User: The target is a DUF982 domain-containing protein from Nitrobacteraceae: MAWSDRFSDPIQIPNGDRIETLRDAGAYIARLPNCEYKTDAWRTATHLLIEAAEGAVSVELARFAILQAFAVEREKETLAL

The starting antibody Fv, numbered sequentially along each chain, is: VH: QVQLQESGPGLVKPSETLSLTCTVSGFSISYEIWHWVRQAPGKGLEWLGVIGSSGQTEYNTPFTSRLTISVDTSKNQFSLKLSSVTAADTAVYYCARSESSTFAHWGQGTLVTVSS VL: EIVLTQSPDFQSVTPKEKVTITCRASQSVDTKLHWYQQKPDQSPKLLIKHASTLQSGIPSRFSGSGSGTDFTLTINSLEAEDAATYYCQQSRRSPRTFGQGTKLEIK

This is the structural model for those sequences.
Amino acid sequence: MAWSDRFSDPIQIPNGDRIETLRDAGAYIARLPNCEYKTDAWRTATHLLIEAAEGAVSVELARFAILQAFAVEREKETLAL
Amino acid sequence: QVQLQESGPGLVKPSETLSLTCTVSGFSISYEIWHWVRQAPGKGLEWLGVIGSSGQTEYNTPFTSRLTISVDTSKNQFSLKLSSVTAADTAVYYCARSESSTFAHWGQGTLVTVSS
Amino acid sequence: EIVLTQSPDFQSVTPKEKVTITCRASQSVDTKLHWYQQKPDQSPKLLIKHASTLQSGIPSRFSGSGSGTDFTLTINSLEAEDAATYYCQQSRRSPRTFGQGTKLEIK
Repeated sequence: MAWSDRFSDPIQIPNGDRIETLRDAGAYIARLPNCEYKTDAWRTATHLLIEAAEGAVSVELARFAILQAFAVEREKETLAL
Repeated sequence: QVQLQESGPGLVKPSETLSLTCTVSGFSISYEIWHWVRQAPGKGLEWLGVIGSSGQTEYNTPFTSRLTISVDTSKNQFSLKLSSVTAADTAVYYCARSESSTFAHWGQGTLVTVSS
Repeated sequence: EIVLTQSPDFQSVTPKEKVTITCRASQSVDTKLHWYQQKPDQSPKLLIKHASTLQSGIPSRFSGSGSGTDFTLTINSLEAEDAATYYCQQSRRSPRTFGQGTKLEIK
């Protein structure tokens, strides 16, 4: 298991720490509220993160999925206004 | 019971685009990651790429310039487009779902022949 | 890219024999090595996952072993229905790759 593998660029959390490793990403997702981590975007990102830790997909695909989950949340917030 | 079914034209002309759709039934596409794998006649299996439900893709290196995988969650489908095809792209194309990094669920496959 | 080399490419076997197929990886895949069976005109079927775990619904005459670079699929007491092509596949490093296949025929 390669949970210590690093992203090529850290993911900056708004008002928070940086996500630098696959383990950091897992810890962040584990702390998300139920209404967030049960969304389609975060559940898919979680699956891709686990696959990346196993080596089955690239670390960068997991990074991309996490960034898209943040983007989906931002888009939902805009439309709800 | 998860079922996957490939569909699309069985004959494609050289230099054109091969286009296939995988329809998933008995299971939601939204929470999993989905794959395309092909097998040239009499040859082995070749992984083409993977897509997540939000459009996250990773392609096998030889195909990065020609392959596009897309997903339509409202139709519970994902699709493959392979541009600029040649006879070397003649193969049976399978869609598959990964489970614990393995391919436990496969479509029945569809033969695509590239010929003039 | 991790290359998987199977041996033998082809084997003609008698029913009830023990059959051994090997898969060698060009670099370590830990235990991320899986085995599939494919009969003519059918989709591949998962037999063994993670080197040694039997997939649900697969007969116990199938077993797998190995780690790192050397892996073995064993069929104890071959049955006629086991005539097929067998593939190993690794998931330790993208892109996922398959061995070239081993075809078993019944004598």

Reply: All structures and outcomes here are computed predictions, untested by experiment.

User: VH Glu58 hydrogen-bonds to the backbone and side chain of target Ser58 and rests against Ser58 and Leu61. Is VH Glu58Asp an improvement over the start?

Reply: No, it's a predicted step backward. No reliable binding pose emerges. Aspartate keeps the charge but is one carbon shorter, so reach probably matters.

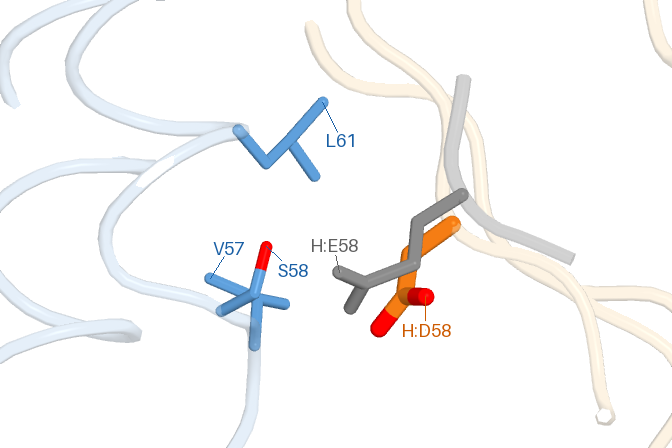
VH Glu58Asp overlaid on the earlier pose, with the old side chain gray, the new one orange, and target Val57, Ser58 and Leu61 blue. Only one of the repeated predictions is pictured each time, with dashes for its possible hydrogen bonds; the text goes by what most predictions agree on, which may be fewer bonds.

User: VH Ser54 hydrogen-bonds through its backbone to target Gln68. Is VH Ser54Gly affinity-enhancing, affinity-reducing or affinity-neutral?

Reply: Affinity-enhancing in the prediction, so it becomes the running best. The backbone bond stays, VH Ser30 meets target Asp40, and VH Ser98 replaces VH Ser101 in bonding to target Glu51. Removing the serine side chain may let the loops settle differently.

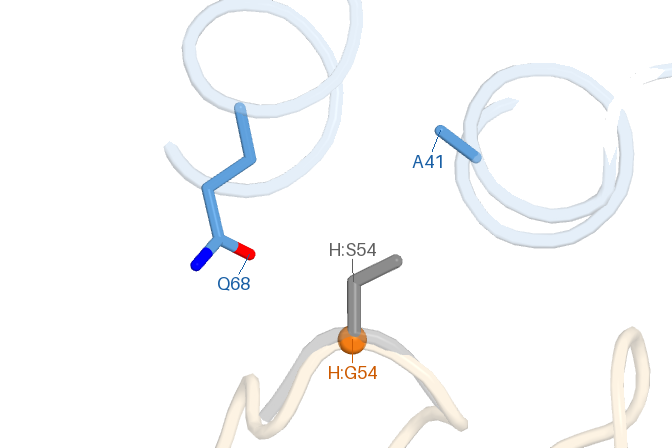
VH Ser54Gly with target Ala41 and Gln68.

User: VH Glu58 still holds target Ser58. Is VH Glu58Asn an improvement or a regression?

Reply: A large predicted regression, with no dependable pose. Like aspartate, asparagine is probably too short to make those hydrogen bonds.

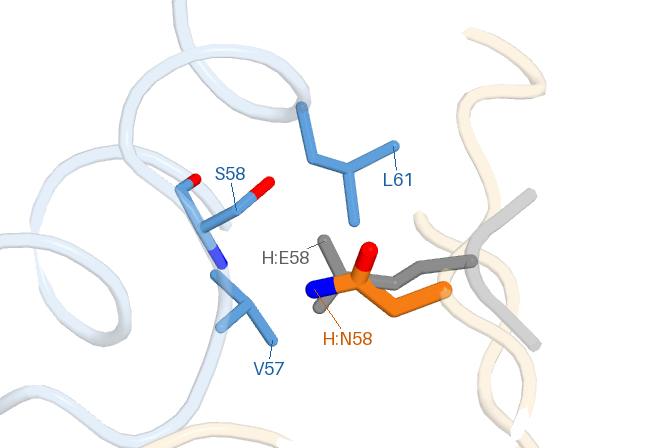
VH Glu58Asn overlaid on the earlier pose, with target Val57, Ser58 and Leu61.

User: VH Glu32 hydrogen-bonds to target His47, and VL Lys32 grazes target Glu54. Does VH Glu32Ser + VL Lys32His improve on the running best?

Reply: Yes, it's a predicted improvement, and both mutations carry forward. VH Ser32 only brushes target His47, while VL His32 lies against target Glu54. The ring may fit better, or removing an acid may suit this acidic helix, but neither mutation can be credited alone.

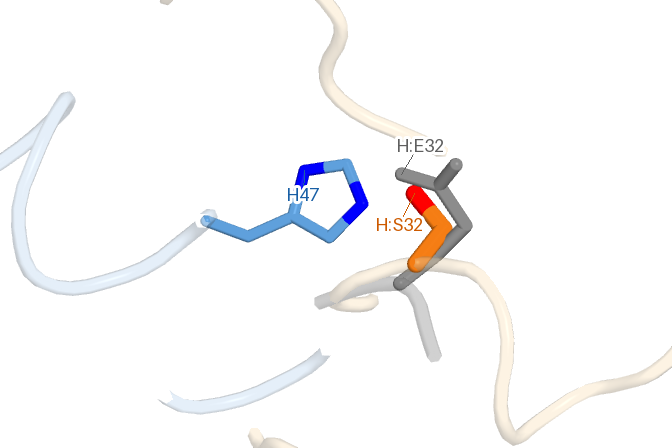
VH Glu32Ser with target His47.

User: VH Glu58 now touches target Val57 as well as Ser58. How would you categorise VH Glu58Gln?

Reply: Affinity-neutral as modelled, so glutamate stays. Glutamine keeps the target Val57 contact and the bond to the Ser58 backbone, though not to its side chain. VH Ile33 gains contact with target His47, and VH Ser101 a backbone bond to target Glu51. Glutamine matches glutamate's length, suggesting that polar reach matters more than charge.

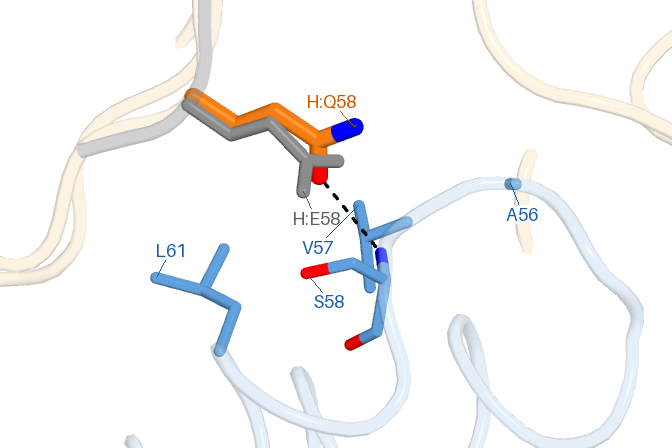
VH Glu58Gln with target Ala56, Val57, Ser58 and Leu61.

User: VH Glu58Leu puts a hydrophobic side chain at that same contact with target Val57 and Ser58. Improvement or regression?

Reply: A large regression in predicted binding. The mutant cannot be placed with confidence, plausibly because leucine has no polar tip to bond with target Ser58.

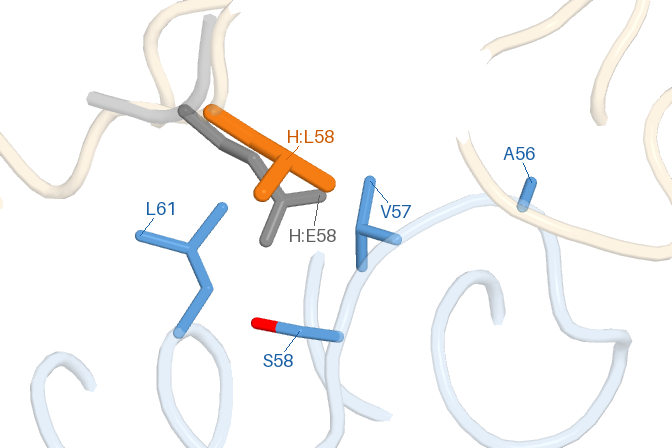
VH Glu58Leu overlaid on the earlier pose, with target Ala56, Val57, Ser58 and Leu61.

User: VH Gln56 nestles among target Leu48, Leu61, Phe64, Ala65 and Gln68, hydrogen-bonding to the last. Is VH Gln56Ser an improvement?

Reply: No, it's predicted to be a big step backward. Serine still bonds to target Gln68 but loses all the packing. Glutamine's value therefore seems to lie in covering this largely hydrophobic patch.

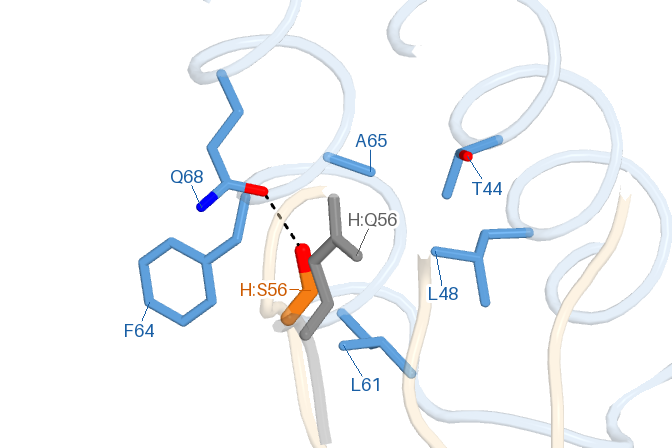
VH Gln56Ser with target Thr44, Leu48, Leu61, Phe64, Ala65 and Gln68.

User: VH Tyr31 leans on target Arg43, and its backbone bonds to target His47. Which category fits VH Tyr31Gly?

Reply: Affinity-enhancing by prediction, making this the running best. The glycine backbone bonds to target Thr44. VH Ile33 and VH Glu99 gain contact with target His47, and VH Glu58 trades target Val57 for Leu61. Losing the bulky ring may let neighbouring residues sit closer to the helix.

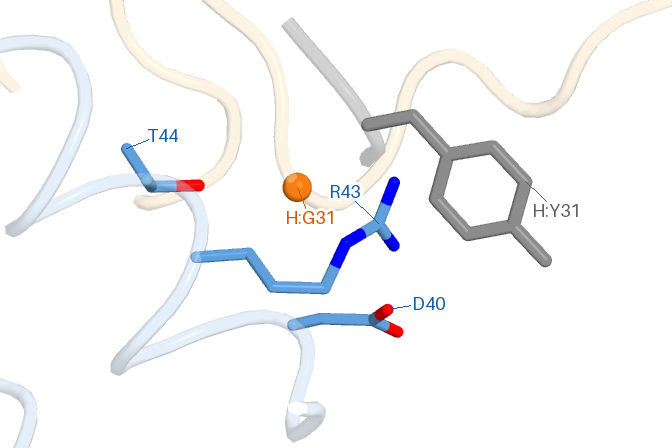
VH Tyr31Gly with target Asp40, Arg43 and Thr44.

User: In this background, VH Glu58 bonds to target Ser58 and touches Leu61. Is VH Glu58Asn an improvement or a regression here?

Reply: Again a large predicted regression. The antibody adopts a different pose, with VH Asn58 bonding to the target Arg43 backbone and touching Thr46. These contacts likely reflect a lost anchor at target Ser58.

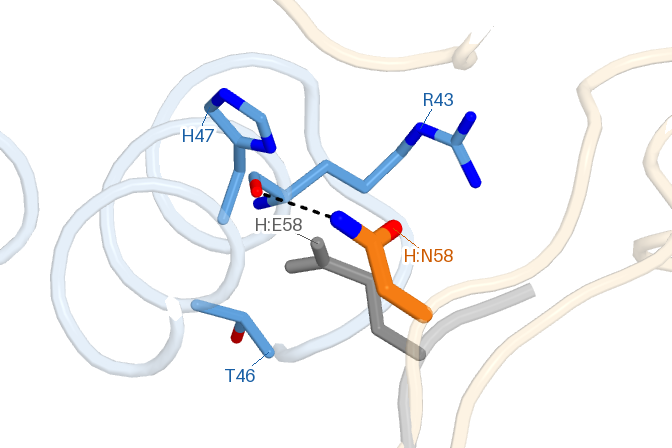
VH Glu58Asn with target Arg43, Thr46 and His47, the earlier binder overlaid on the new pose.

User: The VH Gly54 backbone bonds to target Gln68, while VH Ser100 skims target Ile50, Glu51 and Glu54. Is VH Gly54Pro + VH Ser100Arg an improvement?

Reply: No, predicted binding is on par, and neither is kept. The proline rests on target Gln68 and the arginine forms a salt bridge with target Glu54, but VH Gln56 loses target Leu48. Gains and losses may cancel, though the two mutations' effects cannot be separated.

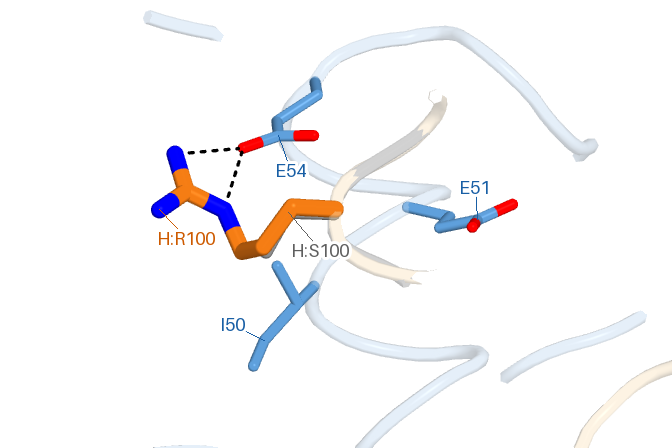
VH Ser100Arg with target Ile50, Glu51 and Glu54.

User: VL Arg96 forms a salt bridge with target Glu51. How would you categorise VL Arg96Lys?

Reply: Affinity-reducing, as computed. Lysine keeps the bridge, while VH Glu58 gains target Val57 and VH Glu99 loses target His47. These contacts don't clearly explain the drop. Arginine's broad, flat tip may hold the carboxylate in a better geometry.

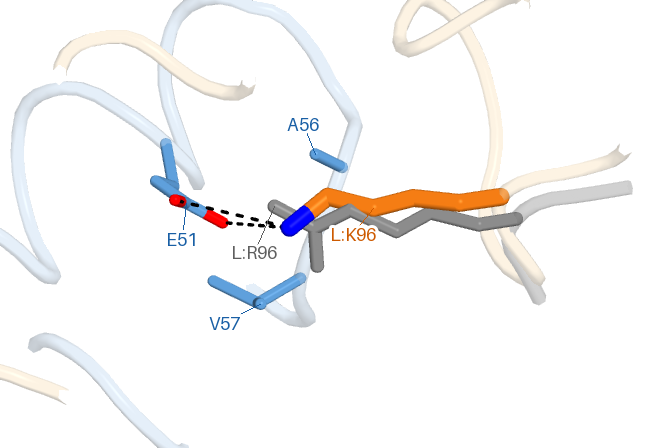
VL Arg96Lys with target Glu51, Ala56 and Val57.

User: VH Ser100 lightly touches target Ile50, Glu51 and Glu54, and VL Arg92 grazes target Glu54 and Gly55. Is VH Ser100His + VL Arg92Gln an improvement or a regression?

Reply: Neither; it's predicted to perform on par, so the running best stands. The histidine meets target Ile50 and hydrogen-bonds to Glu54, the glutamine stays peripheral, and VL Ser91 gains packing against target Ala56. The added contacts may only repay the cost of displacing water.

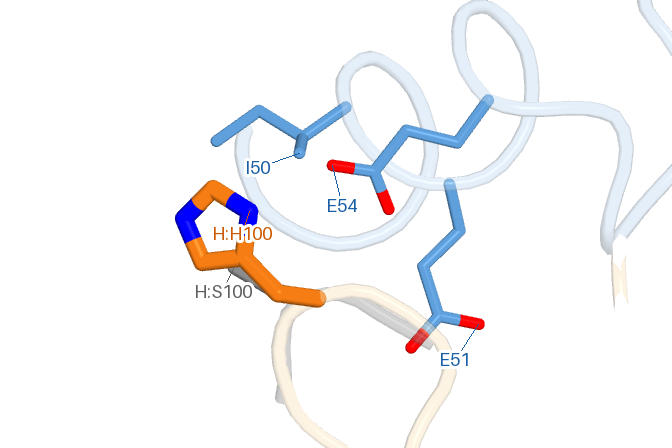
VH Ser100His with target Ile50, Glu51 and Glu54.

User: VH Gly31 bonds to target Thr44, and VH Gln56 covers target Leu48, Phe64, Ala65 and Gln68. Does VH Gly31Tyr + VH Gln56Ala improve binding?

Reply: No, the prediction is a big step backward. Tyrosine returns to target Arg43 and His47, while alanine reaches only target Ala65. Contacts shift around target Asp40 and Thr44, VH Glu99 loses target His47, and VH Ser101 loses its bond to target Glu51. Both mutations probably contribute, since tyrosine trails glycine at VH 31 and shortening VH Gln56 to serine is also costly.

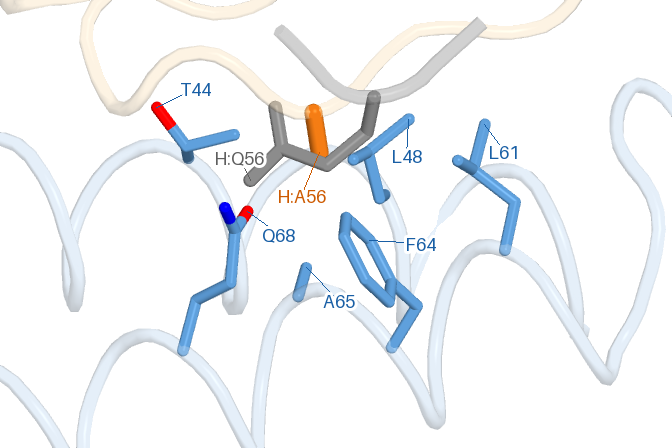
VH Gln56Ala with target Thr44, Leu48, Leu61, Phe64, Ala65 and Gln68.

User: VH Ser30 sits against target Asp40. Is VH Ser30Lys affinity-enhancing, affinity-reducing or affinity-neutral?

Reply: Affinity-neutral in the prediction, so serine stays. Lysine touches target Asp40 without forming a salt bridge. The bond from VH Gly31 to target Thr44 disappears, suggesting that glycine's benefit doesn't depend on it.

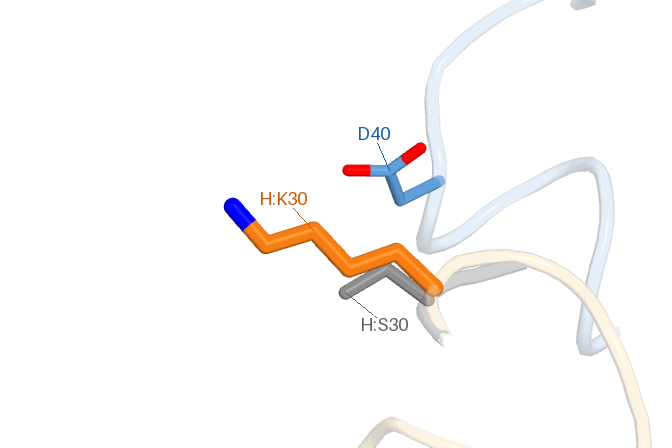
VH Ser30Lys with target Asp40.

User: VH Ile33 presses against target His47, Leu48 and Glu51. Is VH Ile33Ser an improvement or a regression?

Reply: A large predicted regression. Serine hydrogen-bonds to target His47 through both backbone and side chain, but isoleucine's packing is gone, as is VH Glu99's contact with that histidine. Polar bonds apparently cannot replace nonpolar bulk here.

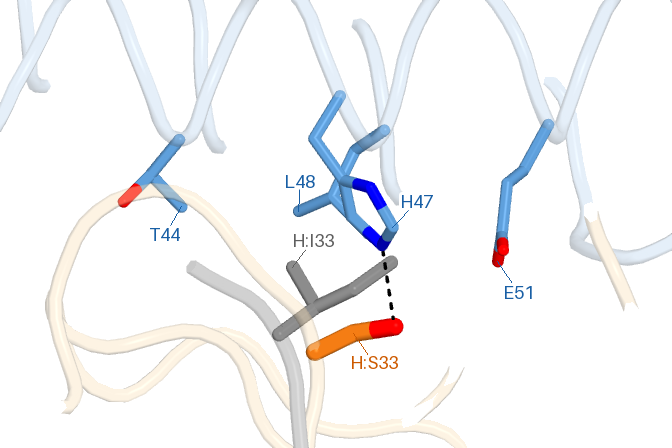
VH Ile33Ser with target Thr44, His47, Leu48 and Glu51.

User: Which design is best overall?

Reply: The one carrying VH Tyr31Gly + VH Glu32Ser + VH Ser54Gly + VL Lys32His. It is predicted to bind far better than the start, with a confidently modelled interface: VH: QVQLQESGPGLVKPSETLSLTCTVSGFSISGSIWHWVRQAPGKGLEWLGVIGSGGQTEYNTPFTSRLTISVDTSKNQFSLKLSSVTAADTAVYYCARSESSTFAHWGQGTLVTVSS VL: EIVLTQSPDFQSVTPKEKVTITCRASQSVDTHLHWYQQKPDQSPKLLIKHASTLQSGIPSRFSGSGSGTDFTLTINSLEAEDAATYYCQQSRRSPRTFGQGTKLEIK

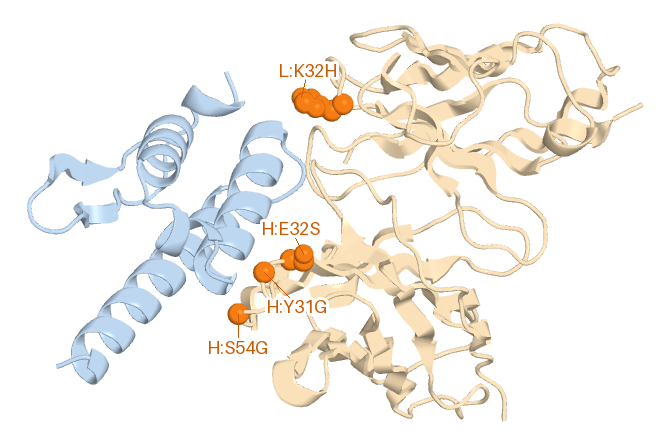
The final complex, with the target pale blue, the binder pale orange and side chains that differ from the start as orange spheres.

User: What does this target want from a binder?

Reply: The predictions favor four anchors. VH 58 needs a long polar side chain, glutamate or glutamine, to reach the target Ser58 backbone. VH 56 needs glutamine's length to cover the patch around target Phe64 and Ala65. VH 33 needs nonpolar bulk like isoleucine's against target His47, Leu48 and Glu51. At VL 96, arginine suits target Glu51 better than lysine does.

Around these, the predictions favor glycine at VH 31 and VH 54, and VH Ser32 together with VL His32. Larger side chains at VH 30 and VH 100 bring no clear gain in the mutants tried. Avoid shortening the anchors, placing leucine at VH 58 or restoring tyrosine at VH 31.